Q: The target is the DUF4189 domain-containing protein from Oleiphilus sp. HI0043: MSVAQEIDEVIVVDENIEKGYFYLENRQFHGPYETEEQASQAALENCKLSSPGECRAIYHGSAKRDSDTNLNVPLGDMREAGSIECPEAAE

The starting antibody Fv has heavy (H:) and light (L:) chains, each numbered sequentially: VH: QVQLQQPGADLVRPGVSVKLSCKASGYTSTIYEMNWVKQRPGQGLEWIGMIELLFDKPRLSQKFKDKATLTVDKSSSTAYMQLSSPTSEDSAVYYCARSNMTDRYLEYWGQGTLVTVSA VL: DIVLTQSPASLTVSLGQRATISCRASKSVIQNGNNWMEWYQQKPGQPPKLLIYRASKLESGIPARFSGSGSRTDFTLTINPVEADDVATYYCQQSLQYPLTFGGGTKLEIK

The two are predicted to dock like this:
Amino acid sequence: MSVAQEIDEVIVVDENIEKGYFYLENRQFHGPYETEEQASQAALENCKLSSPGECRAIYHGSAKRDSDTNLNVPLGDMREAGSIECPEAAE
Amino acid sequence: QVQLQQPGADLVRPGVSVKLSCKASGYTSTIYEMNWVKQRPGQGLEWIGMIELLFDKPRLSQKFKDKATLTVDKSSSTAYMQLSSPTSEDSAVYYCARSNMTDRYLEYWGQGTLVTVSA
Amino acid sequence: DIVLTQSPASLTVSLGQRATISCRASKSVIQNGNNWMEWYQQKPGQPPKLLIYRASKLESGIPARFSGSGSRTDFTLTINPVEADDVATYYCQQSLQYPLTFGGGTKLEIK
Repeated sequence: MSVAQEIDEVIVVDENIEKGYFYLENRQFHGPYETEEQASQAALENCKLSSPGECRAIYHGSAKRDSDTNLNVPLGDMREAGSIECPEAAE
Repeated sequence: QVQLQQPGADLVRPGVSVKLSCKASGYTSTIYEMNWVKQRPGQGLEWIGMIELLFDKPRLSQKFKDKATLTVDKSSSTAYMQLSSPTSEDSAVYYCARSNMTDRYLEYWGQGTLVTVSA
Repeated sequence: DIVLTQSPASLTVSLGQRATISCRASKSVIQNGNNWMEWYQQKPGQPPKLLIYRASKLESGIPARFSGSGSRTDFTLTINPVEADDVATYYCQQSLQYPLTFGGGTKLEIK
């Protein structure tokens, strides 16, 4: 193991952790987004694709990416910041 | 390490609501859900619902939406399930079980509370 | 709701032999490249215990003689070799979507 490689591993202890705004869809915390408005807009766009008539909760905090599932696992600083309602599907 | 404590038994008169408790101990840095599972004597497992402990957001299966109410007390790390208007069909062991919000497999289980609804 | 059908309902095997338990889901449980299916062991008078998660991942502390396989709708729990301590009922459970649902169970007995 090179000295540079060992230093990089020590310096970047948890590079899979990101902080920001997320929206929850099914089991995925999508994000991070820099602002609540950005997360809300992304959630609204997601609603059109997957789940008309449901809510998308918006959270602020940290999540760790699970490399096996590609899911963002919320950490204990996560707090609800808002929500949006998905429009019903057009008839 | 993670432990879920449930009372061993509760004798209930028909129609008198009962509130079951599940106290969690052991530290974790991830957010988790407390699930409730019903098992009648000699029968299989039936998911009742779950509640997100930090966010206090319950979700119930359709079958139990009018039978069960799920709540949490964050300060004591205790989840509760209230059974309304119990009948003999509600006599069962009720387990609490913990999952995280992304994986939903039930890794830690309480020992279960035997609820007996007298005739 | 996803219906899980287990077979057989009961199974009798000799010590040291292989036991195979099947679970079929009413729809695919694949999401994000993973099969969201679990296996539990329940001994009489005890809560269920997680054996296998995401179809094939062995839970920490579970002996390697337990293994899971399958994909999409067809899943198998294999116990090889069967030991006396394995007398229990085994349940599959899908973790793909709410409501979470369980198979009807398979009772394993030793001859």

A: Every structure described, and every gain, loss or lack of change in binding, is a computational estimate rather than a measurement.

Q: What does H:asparagine 100 to threonine do?

A: It is predicted to be helpful, and this mutant becomes the reference, the design that edits build on and are compared with. Neither residue at this CDR-H3 position keeps steady contact with the target. H:Thr30 gains a hydrogen bond to the backbone of target Pro74, so the benefit may be indirect.

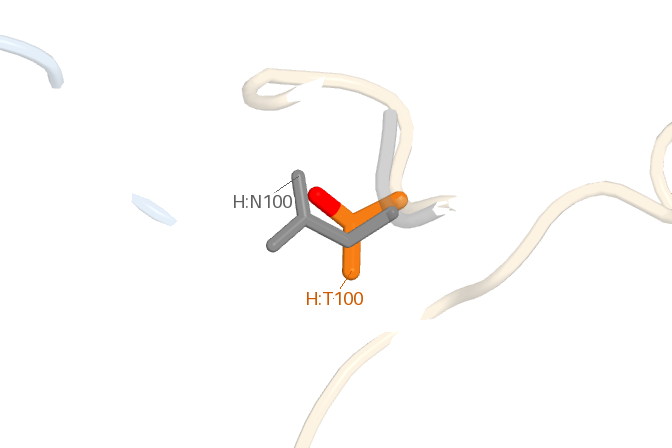
H:asparagine 100 to threonine, with the old side chain gray and the new one orange; target residues, blue in close-ups, are too distant to appear. Only one of the repeated predictions is pictured each time, with dashes for its possible hydrogen bonds; only those that persist from model to model count as bonds in the text.

Q: And H:methionine 101 to tryptophan, next door?

A: This mutant is predicted to bind far more weakly. Methionine rests against target Phe29. Tryptophan also reaches Leu24 and Pro74 and hydrogen-bonds to the Arg27 backbone, but H:Thr30, H:Ile31 and H:Phe55 lose their respective contacts with target Pro74, Met78 and Arg79. The larger ring seems to gain local contact at the expense of the wider fit.

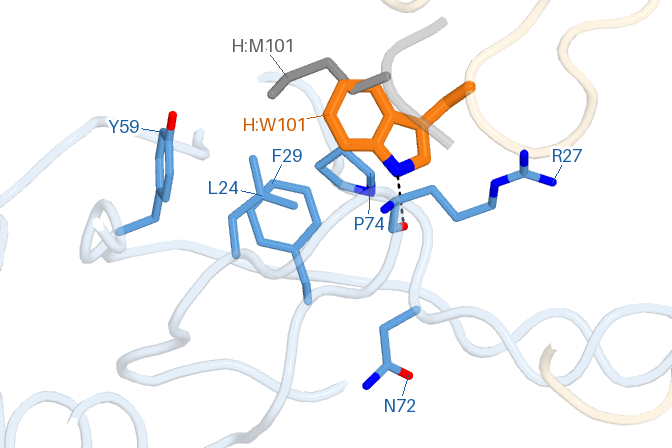
H:methionine 101 to tryptophan, with target Leu24, Arg27, Phe29 and Pro74.

Q: How does L:arginine 54 to tyrosine fare in CDR-L2?

A: It is computed to be strongly unfavorable. Arginine forms a salt bridge with target Asp68 and lies against Thr69. Losing that charge pairing may matter, but the mutant cannot be placed reliably on the target, so its contacts are unknown.

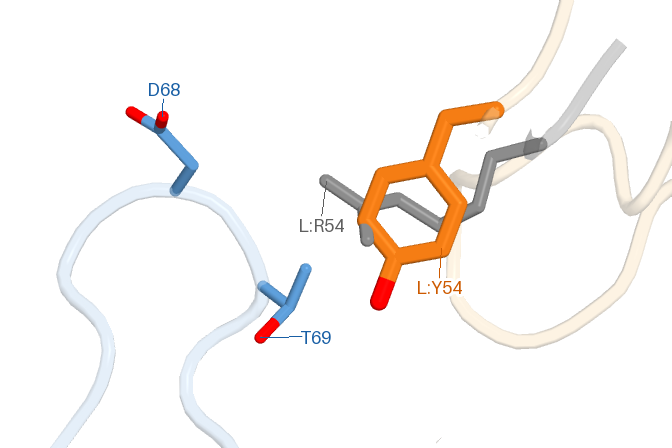
L:arginine 54 to tyrosine, with target Asp68 and Thr69.

Q: What about H:threonine 102 to proline in CDR-H3?

A: The edit is predicted to be harmful. The backbone still hydrogen-bonds to target Arg27 and the side chain still meets Leu71, but it trades Phe29 for Val73. Despite new contacts from H:Met101 and L:Asn32, H:Thr30, H:Ile31 and H:Phe55 each lose one. Proline's rigid ring may alter how the loop sits.

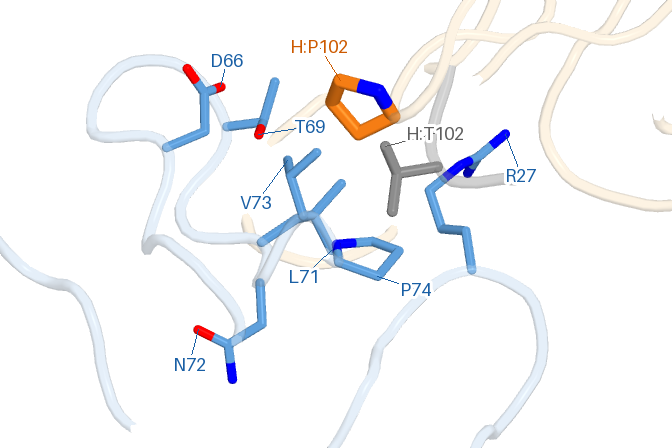
H:threonine 102 to proline, with target Arg27, Leu71 and Val73.

Q: And L:serine 95 to threonine in CDR-L3?

A: It is predicted to be harmless, with no clear gain, so the reference keeps serine. Both residues hydrogen-bond to target Arg27 through their backbone, and the extra methyl group appears to be tolerated.

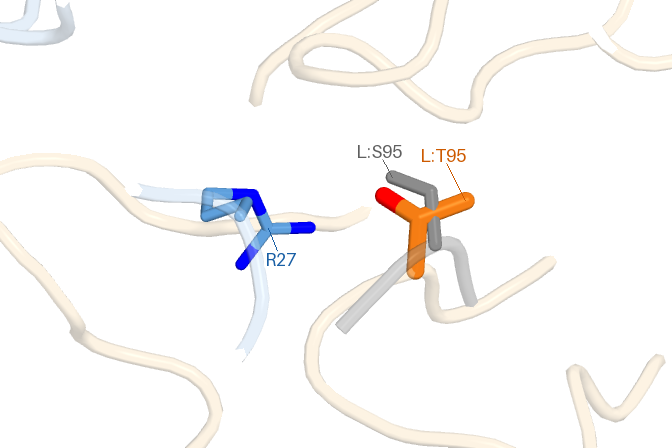
L:serine 95 to threonine, with target Arg27.

Q: What happens with H:threonine 102 to isoleucine?

A: Weaker binding is predicted. The contacts with target Arg27 and Leu71 survive, but the one with Phe29 goes, as do those of H:Thr30 with Pro74 and H:Ile31 with Met78. Isoleucine branches like threonine but is larger and has no hydroxyl, suggesting that size or polarity matters here.

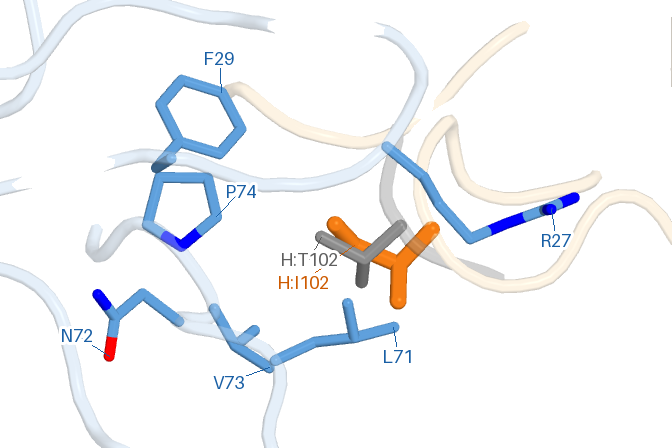
H:threonine 102 to isoleucine, with target Arg27, Phe29 and Leu71.

Q: What of H:arginine 104 to tryptophan, in the same loop?

A: The mutant is predicted to bind more tightly and becomes the reference. Arginine hydrogen-bonds to target Asn26 but presses its positive charge close to target Arg27. Tryptophan gives up the hydrogen bonds and lays a neutral ring against both residues, probably relieving repulsion while preserving contact.

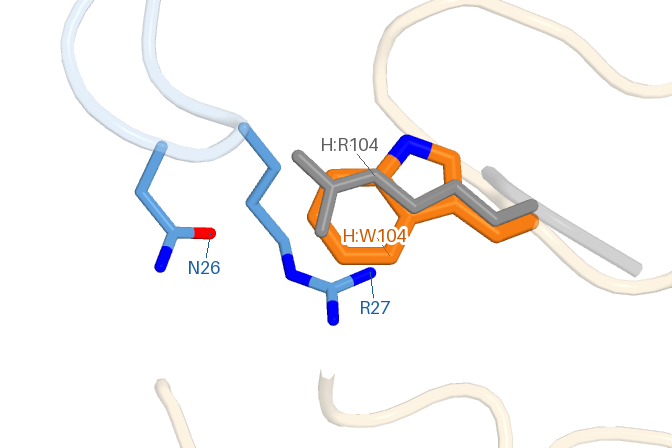
H:arginine 104 to tryptophan, with target Asn26 and Arg27.

Q: On this reference, what does H:methionine 101 to tryptophan do?

A: It is again computed to be strongly unfavorable. The ring adds target Leu24 and Pro74 to the Phe29 contact, but the binder shifts, and H:Thr30, H:Ile31 and H:Phe55 lose the same contacts as before. Excess bulk remains a plausible cause.

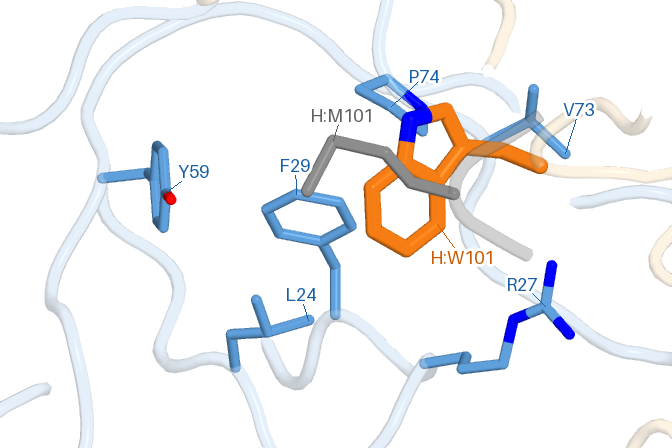
H:methionine 101 to tryptophan, with target Leu24, Phe29 and Pro74.

Q: How about L:serine 95 to tyrosine?

A: Binding is predicted to be much weaker. Tyrosine leans against target Arg27, but the backbone hydrogen bond disappears and the binder repositions. H:Glu33 gains a salt bridge to Arg27, among other new contacts, while H:Thr30, H:Ile31 and H:Phe55 each lose a partner. The ring is probably too large for the original arrangement.

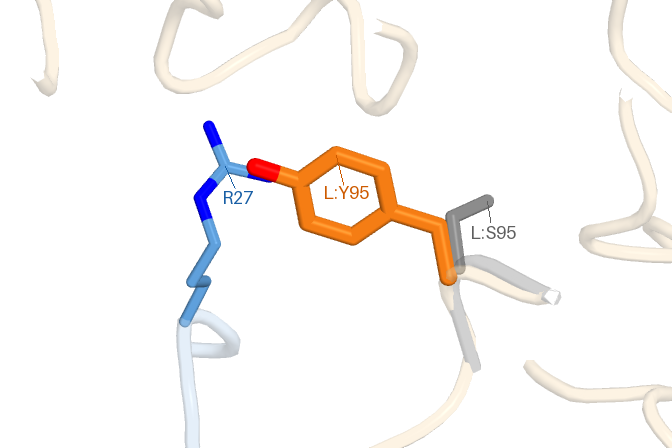
L:serine 95 to tyrosine, with target Arg27 and the old binder overlaid on the new pose.

Q: And L:glutamine 31 to histidine in CDR-L1?

A: This is predicted to be very harmful. Glutamine hydrogen-bonds to target Arg27, whereas histidine only grazes it, perhaps because the shorter, stiffer side chain cannot place an acceptor there. A new bond from L:Asn32 to the backbone of target Thr69 does not compensate.

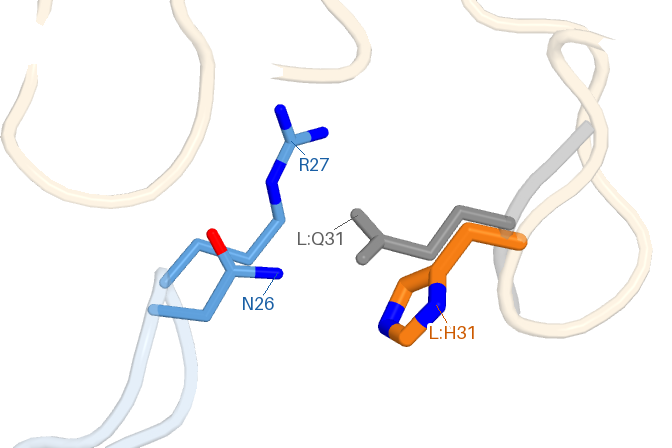
L:glutamine 31 to histidine, with target Asn26 and Arg27.

Q: What does H:threonine 102 to glutamate give?

A: It gives a mutant predicted to bind far more weakly. In the reference, threonine touches target Phe29 and bonds to Arg27 through its backbone. A longer, charged side chain may suit this partly hydrophobic spot poorly, but the modelled complex is too uncertain to show why.

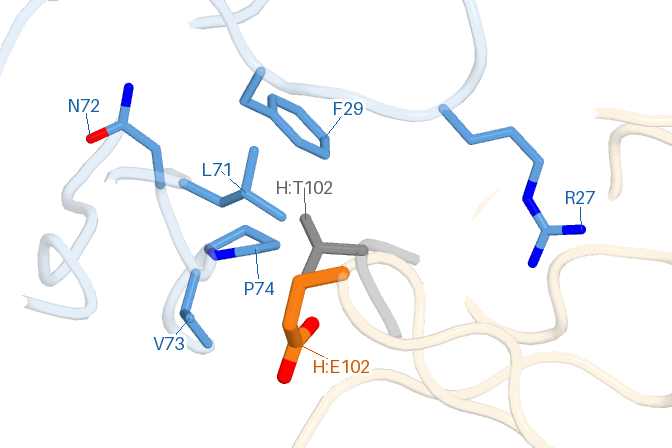
H:threonine 102 to glutamate, with target Arg27, Phe29 and Leu71.

Q: What about L:tryptophan 36 to histidine in CDR-L1?

A: The edit is computed to be highly unfavorable. Tryptophan spans target Arg27, Thr69 and Leu71, a surface that a smaller, more polar ring probably cannot cover. No dependable arrangement emerges for the mutant, so this remains an inference.

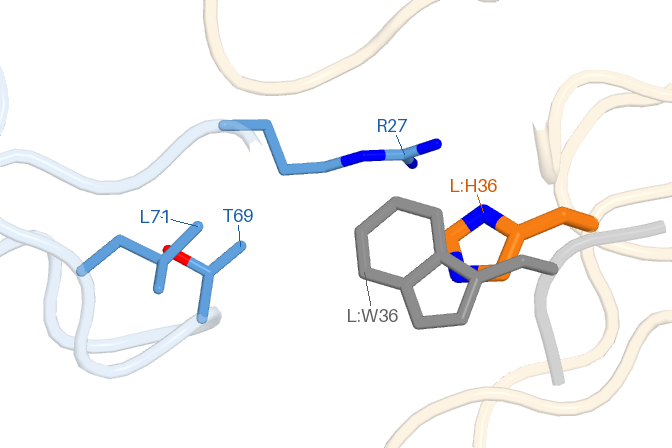
L:tryptophan 36 to histidine, with target Arg27, Thr69 and Leu71.

Q: How does H:aspartate 103 to tyrosine fare in CDR-H3?

A: It is computed to be favorable and is carried into the reference. Aspartate sits near target Asp66, bringing two negative charges together. Tyrosine instead hydrogen-bonds to Asp66 and Thr69 and rests against Thr69 and Leu71. That exchange appears to outweigh the contacts lost by H:Thr102, L:Asn34 and L:Trp36 with target Phe29, Asp68 and Thr69, respectively.

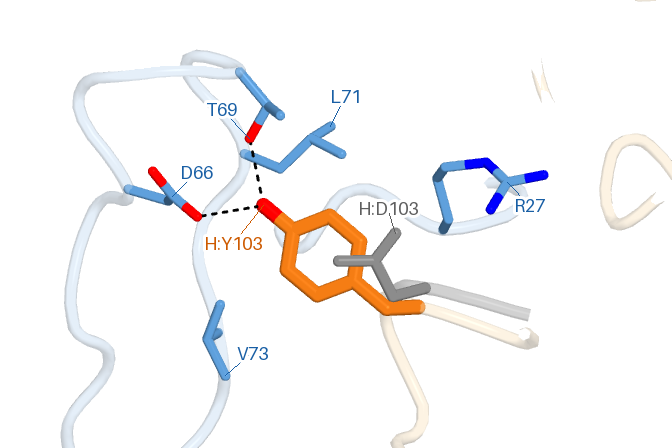
H:aspartate 103 to tyrosine, with target Asp66, Thr69 and Leu71.

Q: And L:serine 95 to glycine?

A: This mutant is predicted to bind more weakly. The backbone bond to target Arg27 persists, so the contacts do not explain the result. Glycine may make the loop more flexible.

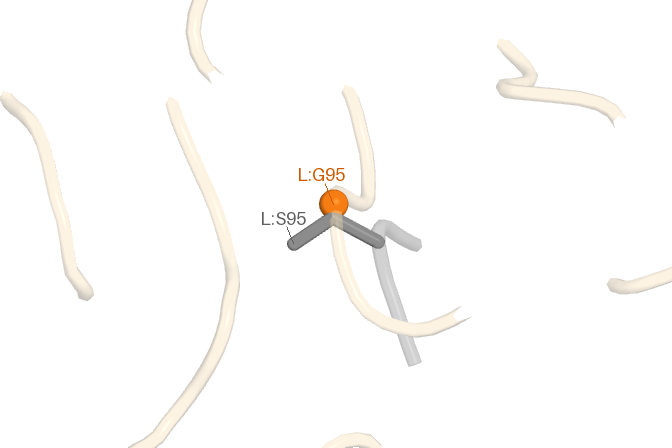
L:serine 95 to glycine, with no target residue near enough to be drawn.

Q: With H:Tyr103 in place, what does H:methionine 101 to tryptophan do?

A: It is predicted to be harmful here too. Where methionine meets only target Phe29, tryptophan also touches Leu24, Arg27 and Pro74. The binder moves and gains other contacts, but H:Ile31 leaves target Pro74 and H:Phe55 leaves Arg79 and Glu80. Once more, the bulk seems to disturb the overall fit.

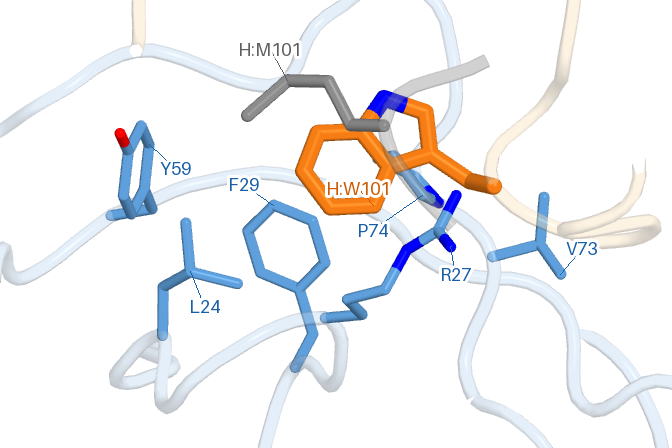
H:methionine 101 to tryptophan, with target Leu24, Arg27, Phe29 and Pro74.

Q: Which design is best overall?

A: It combines H:asparagine 100 to threonine, H:arginine 104 to tryptophan and H:aspartate 103 to tyrosine. It is predicted to bind far more tightly than the start, with a confidently modelled interface.

Its sequence is: VH: QVQLQQPGADLVRPGVSVKLSCKASGYTSTIYEMNWVKQRPGQGLEWIGMIELLFDKPRLSQKFKDKATLTVDKSSSTAYMQLSSPTSEDSAVYYCARSTMTYWYLEYWGQGTLVTVSA VL: DIVLTQSPASLTVSLGQRATISCRASKSVIQNGNNWMEWYQQKPGQPPKLLIYRASKLESGIPARFSGSGSRTDFTLTINPVEADDVATYYCQQSLQYPLTFGGGTKLEIK

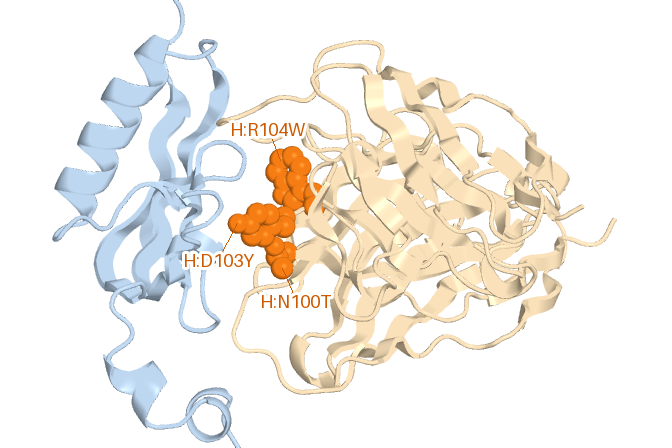
The final complex, with the target pale blue, the binder pale orange and the side chains that differ from the start as orange spheres.

Q: What does this target want from a binder?

A: The predictions favor surrounding target Arg27 with hydrogen-bond acceptors and broad, neutral rings. L:Gln31 and the backbones of H:Thr102, L:Ser95 and L:Leu96 supply the acceptors, and L:Trp36 and H:Trp104 the rings. Near target Asp66, Thr69 and Leu71, they favor an aromatic side chain that can hydrogen-bond, as H:Tyr103 does.

Elsewhere in the model, H:Ser29 and H:Thr30 bond to the target backbone, hydrophobic H:Ile31 and H:Phe55 flank target Met78, and positive H:Lys57 pairs with target Glu80. L:Arg54 is preferred over tyrosine, though in the final design it touches target Thr69 without the Asp68 salt bridge. H:Thr100 is preferred over asparagine despite making no steady contact.

The predictions disfavor like charges beside target Arg27 or Asp66, histidine in place of L:Gln31 or L:Trp36, and proline, isoleucine or glutamate in place of H:Thr102. At L:95 they favor a small serine or threonine over glycine or tyrosine. At H:101 they favor flexible methionine over tryptophan, whose extra contacts come with losses elsewhere.